Designing a minibinder against an Anaerococcus GCN5-related N-acetyltransferase

The surface that the binder covers on this GCN5-related N-acetyltransferase from Anaerococcus combines exposed strand backbone, neighbouring loops, and helices bearing hydrophobic and charged side chains. The binder, an 84-residue minibinder, meets it with its second and fourth helices and a C-terminal tail. Every structure and binding outcome described here is computed rather than measured.

Target sequence: MVEIKKFEELERDEIYQIAQLRNDIFIHEQAMDMRNLDAMDYIADHAFIKEGYSVVCYMRIHKIDEKNKIYQISRVVTHRDFRGKSLAKELLSEVMEYIDKELDAKEVRINAQEYVSDYYASFGFKREGEVFDDGGIEHIWMKRYYD

Starting binder: SVEETQRALKAYLKSGKSRNRSLYLVARQFFRHRGDEEGIAEASRLIEEYESSEDKEEYETEEGEELKDYLLEYAFDNYASLAT

This is the structural model for those sequences.
Amino acid sequence: MVEIKKFEELERDEIYQIAQLRNDIFIHEQAMDMRNLDAMDYIADHAFIKEGYSVVCYMRIHKIDEKNKIYQISRVVTHRDFRGKSLAKELLSEVMEYIDKELDAKEVRINAQEYVSDYYASFGFKREGEVFDDGGIEHIWMKRYYD
Amino acid sequence: SVEETQRALKAYLKSGKSRNRSLYLVARQFFRHRGDEEGIAEASRLIEEYESSEDKEEYETEEGEELKDYLLEYAFDNYASLAT
């Protein structure tokens, strides 16, 4: 079951479990040179799926421009032992419905890993700009506009 | 099966039936995930050929679109992270 919570609504254990999953994937598995835990976590909506004592699939949504109503989805990760179960697809579908219905967004952005970027097209995102390196992996900005 | 898709994908890329940069990119990553050095080399060759060409026309068959859809779903399901 997908849960979407603001930072202040997270249980103590959930904060730890989210940080653990993101650390396990971005830092340990992918060895990315990045600041994983950052200030956006305080203002983000945290979307996740739990199994037992673990967060197993996660992404976050945070406002990046208040005036222009621009949001970003970031930190999209799936636990190693829970891959192949369509969890990321389920989570993204629920997050997009949440954005559509609950956030007054004009634009949503994803800093997508390039090789999978066309997957986001099925949710109305389009690539914009040039491919760039982020943490040793090729990325492209994917953007969806609202009327 | 994933093994059957892997074989079909290699044959398809060698067939010359498509000119599709996005397919080549997702295919290369799939071959990397599978540890398939021959597949990586073929996808890389196609990417380089496309990137160096002044003609950027793309075309694809129904088989190629089905392969690409499978590979994108595979990536979204099976890779550690999908956006930073």

Each round makes a replacement in the binder and compares the result with the parent, the best design up to that point.

Q: What happens with F76→W in the binder's fourth helix?

A: Predicted affinity decreases sharply. The phenylalanine sits in a pocket formed by the target's A88, K89, L92, Y119 and Y120, whereas the tryptophan variant cannot be placed reliably on the target. The larger ring may simply not fit.

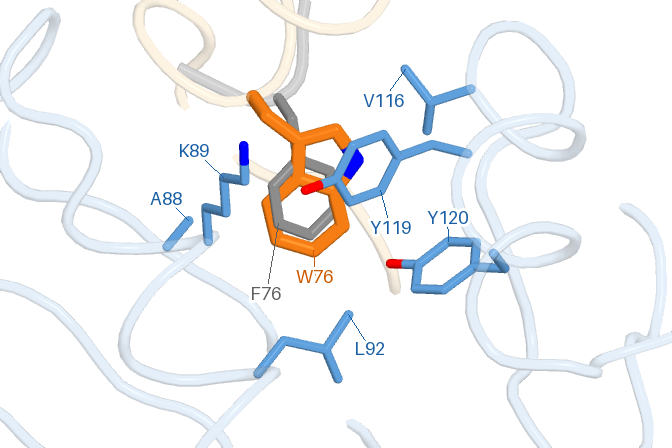
F76→W beside target A88, K89, L92, Y119 and Y120, with the old side chain gray, the new one orange and target residues blue. In every panel, a dashed line is a polar contact in that particular model; the text counts only contacts that most of the models share.

Q: How does R21→Y, in the second helix, fare?

A: It is predicted to be neutral. The arginine forms a salt bridge with target E114 but also lies near the like-charged target R127. Tyrosine makes no lasting contact, and the binder's S22 and L25 lose their links to target D118 and E114. These peripheral interactions appear to contribute little overall.

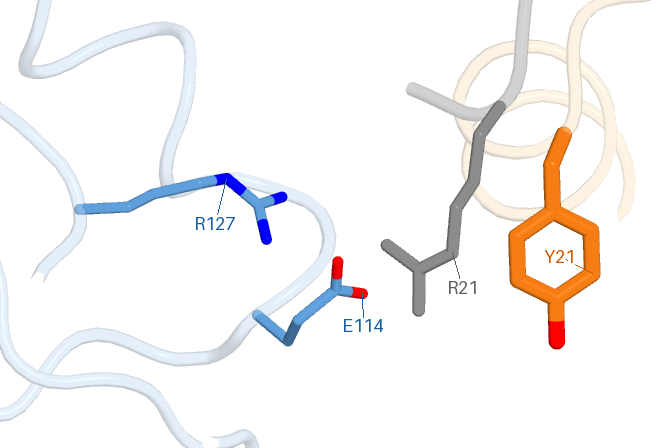
R21→Y with target E114 and R127.

Q: What does L72→A do in the fourth helix?

A: It is predicted to strengthen binding, and this design becomes the parent. Leucine touches target V116, D118 and Y119, while alanine keeps only D118 and Y119. Nearby, binder E73 gains contact with target Y119, binder F76 reaches target V116, and binder D77 hydrogen-bonds to the backbone of target K85. The smaller residue may let the helix settle more snugly, outweighing the loss of the binder's R21 salt bridge and S22 hydrogen bond.

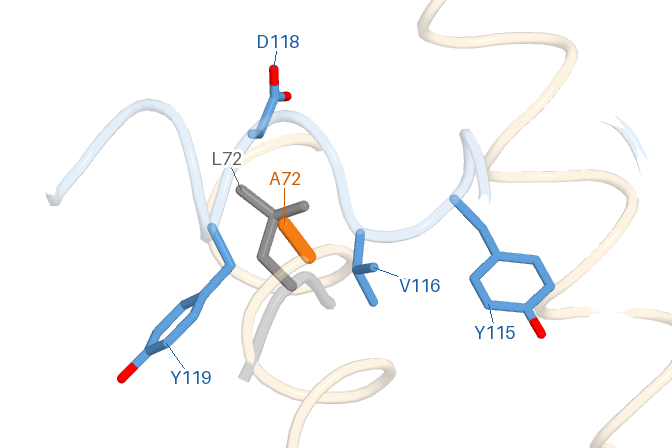
L72→A with target V116, D118 and Y119.

Q: What follows from S81→A in the tail?

A: The variant underperforms in silico. Alanine retains the contact with target F26 and a backbone hydrogen bond to target Y115, but loses serine's hydrogen bonds to target Q30 and Q113. The hydroxyl seems to suit this spot between glutamine amides.

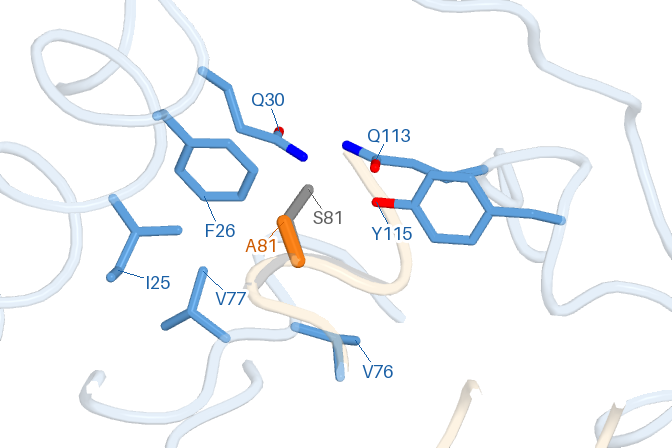
S81→A with target F26, Q30, Q113 and Y115.

Q: What is the effect of R28→Y in the second helix?

A: It is predicted to be strongly deleterious. The arginine has no consistent contact with the target, yet the tyrosine variant yields no dependable model of the complex. The contacts do not explain this result.

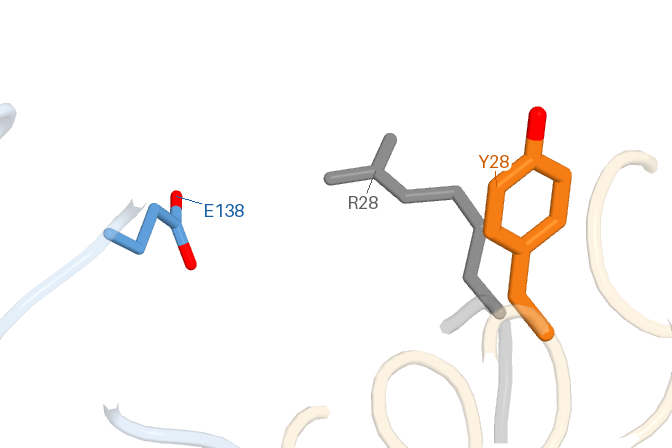
R28→Y with target E138.

Q: How does the tail respond to A80→H?

A: Predicted affinity falls steeply. Alanine rests against target Q30 while its backbone hydrogen-bonds to that of target T78. With histidine, the binder's placement becomes uncertain, perhaps because the ring crowds that close approach.

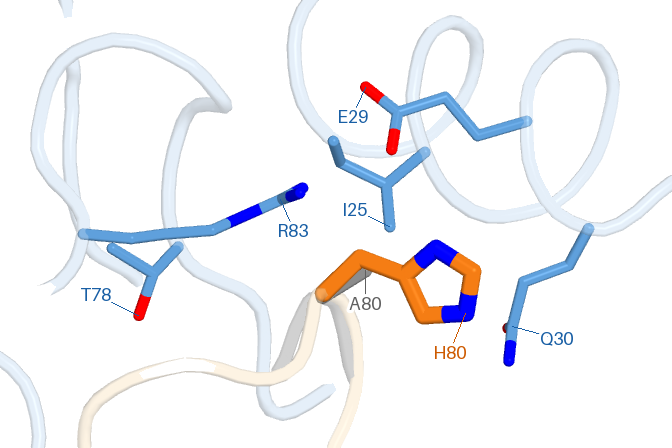
A80→H with target E29, Q30 and T78.

Q: What about L25→I in the second helix?

A: Predicted affinity is essentially unchanged. In this parent the leucine has no persistent partner on the target, and isoleucine only grazes target E114. Moving the side chain's branch point seems to matter little at the edge of the interface.

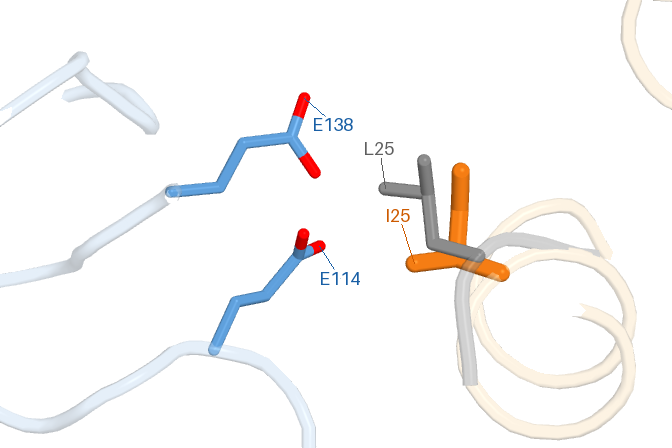
L25→I with target E114 and E138.

Q: Does K68→R, in the fourth helix, change anything?

A: The replacement is predicted to be neutral. Both positively charged residues form a salt bridge with target D118 and lie close to target R127, so the balance of attraction and repulsion is probably similar. Binder R21 gains a salt bridge with target E138, without evident benefit.

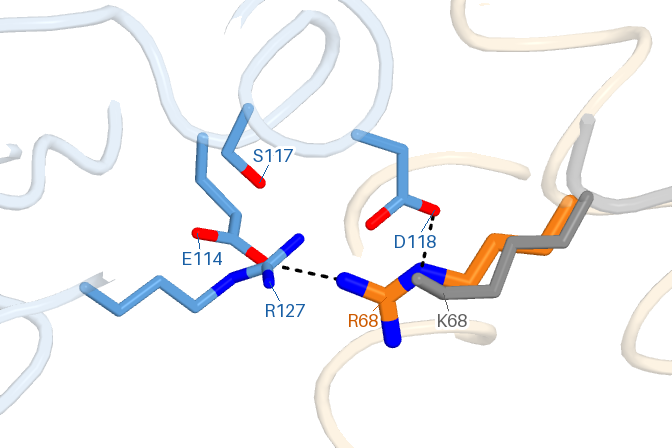
K68→R with target D118 and R127.

Q: How does E73→D compare, further along that helix?

A: It outperforms the parent in silico and is carried forward alongside L72→A. Glutamate lies against target K89 and Y119 and forms a salt bridge with the lysine. Aspartate keeps only the salt bridge. A shorter, less flexible acid may make that pairing at a lower cost in mobility, though the contacts alone do not establish why it helps.

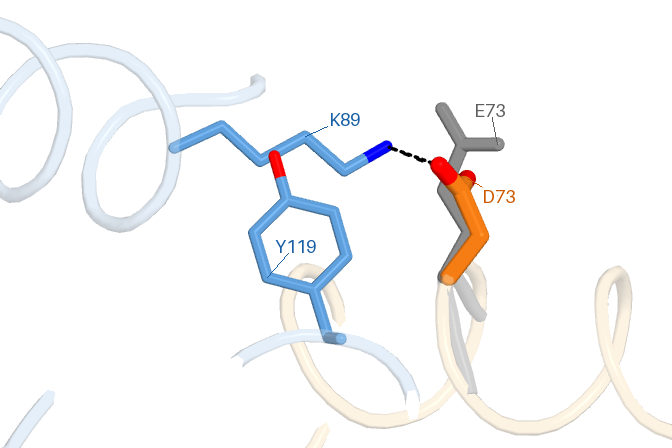
E73→D with target K89 and Y119.

Q: What comes of A83→L, near the end of the tail?

A: It is predicted to weaken binding greatly. Alanine nestles against target V76, pairs with its backbone, and makes another backbone hydrogen bond to target Q113. The leucine variant has no trustworthy bound arrangement, suggesting that extra bulk keeps the tail away from the strand.

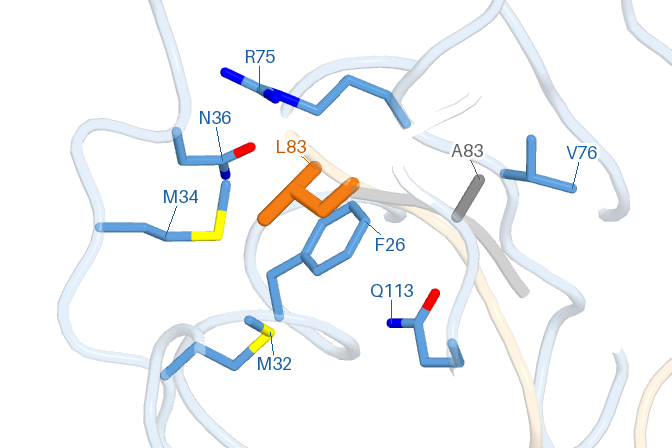
A83→L, laid onto the parent's pose, with target F26, R75, V76 and Q113.

Q: Back in the fourth helix, what does F76→V do?

A: Predicted affinity decreases by a wide margin. Valine still touches target K89, V116 and Y119 but misses A88, L92 and Y120, so it probably leaves the pocket underfilled. Binder D77 also gives up its contact with target G84 and its hydrogen bonds to the backbone of target K85 and S86, forming a salt bridge with target K89 instead.

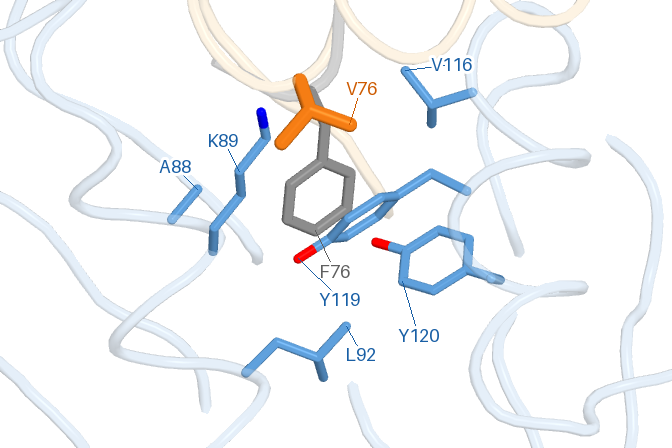
F76→V with target A88, K89, L92, V116, Y119 and Y120.

Q: How does F76→W fare now that the parent carries L72→A/E73→D?

A: It is again predicted to be highly deleterious. Phenylalanine's pocket contacts give way to a complex that cannot be modelled with confidence. Shortening the nearby binder side chains has apparently not made room for tryptophan.

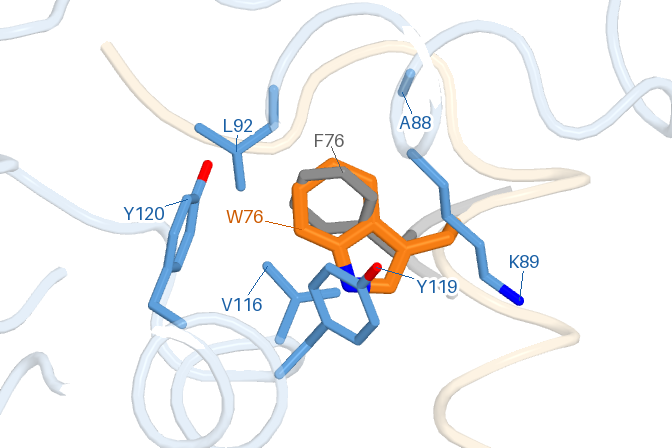
F76→W with target A88, K89, L92, V116, Y119 and Y120.

Q: And F76→E?

A: This variant underperforms badly in silico, with no reliable position on the target. Although target K89 offers a positive charge, the pocket that holds phenylalanine is largely hydrophobic, and burying a carboxylate there is likely to be costly.

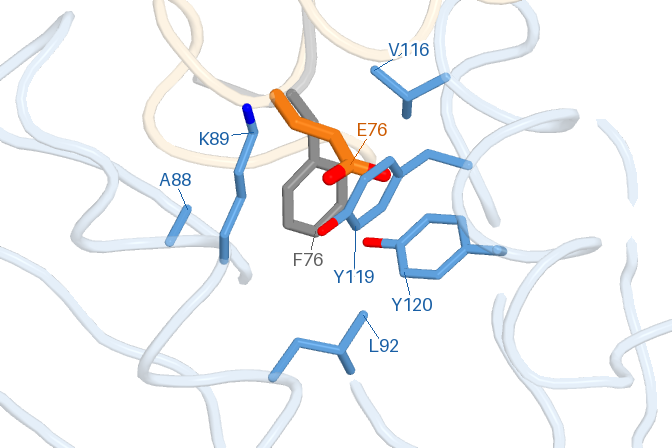
F76→E, laid onto the parent's pose, with target K89, L92, Y119 and Y120.

Q: What happens with F76→I?

A: A large drop in affinity is predicted. Isoleucine reaches target A88, K89 and Y119 but loses L92, V116 and Y120. Binder D77 trades its links to target G84 and K85 for a salt bridge with K89, and binder A83 loses its hydrogen bond to target Q113. Taken together, the replacements here suggest that the pocket needs phenylalanine's size and flat shape as well as its hydrophobicity.

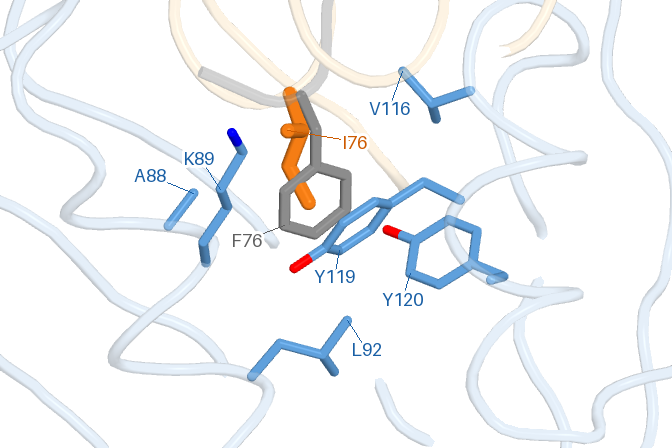
F76→I with target A88, K89, L92, V116, Y119 and Y120.

Q: How does A83→V behave in the tail?

A: It is predicted to weaken binding severely. Alanine pairs closely with target V76, but valine, like leucine, leaves the binding mode unresolved. Even a modest branched side chain appears too large here.

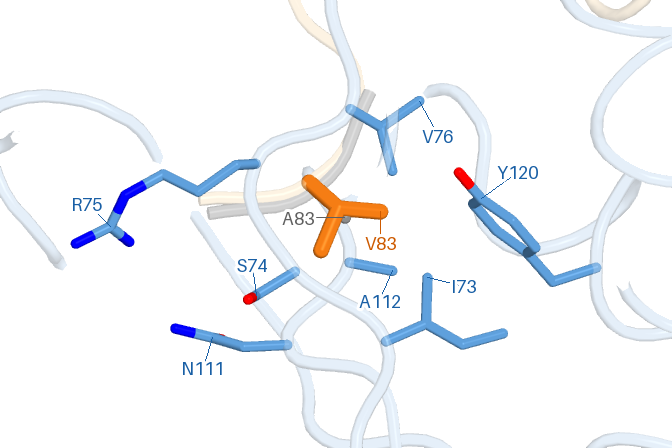
A83→V with target R75, V76, N111 and A112.

Q: What is the outcome of A80→G, also in the tail?

A: Predicted affinity increases, making this the new parent. Glycine loses alanine's contact with target Q30 but preserves the backbone pairing with target T78. Binder S81 now rests against Q30 instead of hydrogen-bonding to it, binder A72 reaches target V116, and binder S22 hydrogen-bonds to target E114. Together with the histidine result, this suggests a tight spot where dropping the side chain lets the tail adjust.

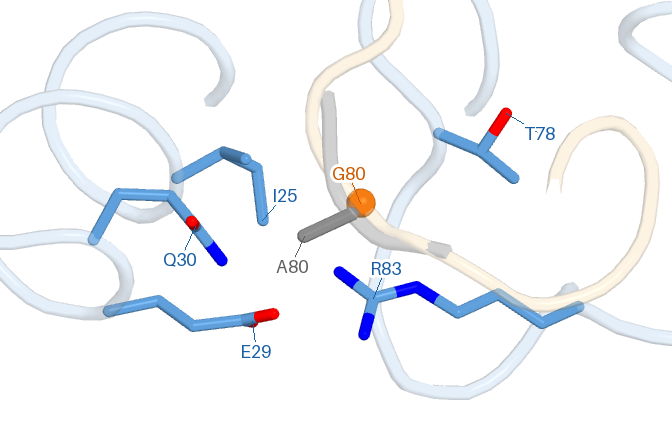
A80→G with target E29, Q30 and T78.

The best design overall carries L72→A/E73→D/A80→G. It far outperforms the starting binder in silico, and its interface is modelled with confidence.

Final binder: SVEETQRALKAYLKSGKSRNRSLYLVARQFFRHRGDEEGIAEASRLIEEYESSEDKEEYETEEGEELKDYLADYAFDNYGSLAT

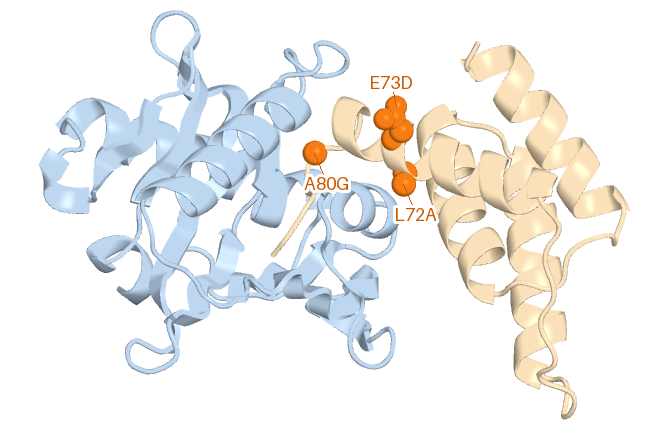
The whole final complex, with the target pale blue, the binder pale orange and the side chains that differ from the start as orange spheres.

For this target, the predictions favor a helix anchored by phenylalanine at binder position 76, in the pocket of target A88, K89, L92, V116, Y119 and Y120. Around that anchor they favor alanine over leucine at 72, and a short acid at 73 to pair with target K89. Binder D77, never varied, engages the target's G84 to S86 loop.

The predictions also favor a slender tail that hydrogen-bonds through its backbone to target T78, V76, R75 and N111. It does best with glycine at 80, serine at 81 for target Q113, and alanine at 83. Binder L82 and T84 make close contacts too, but are untested.

The replacements to avoid are larger, branched aliphatic or acidic side chains at 76, added bulk at 80 or 83, loss of the hydroxyl at 81 and, for unexplained reasons, tyrosine at 28. Binder positions 21, 25 and 68 tolerate the replacements tried, with no predicted gain.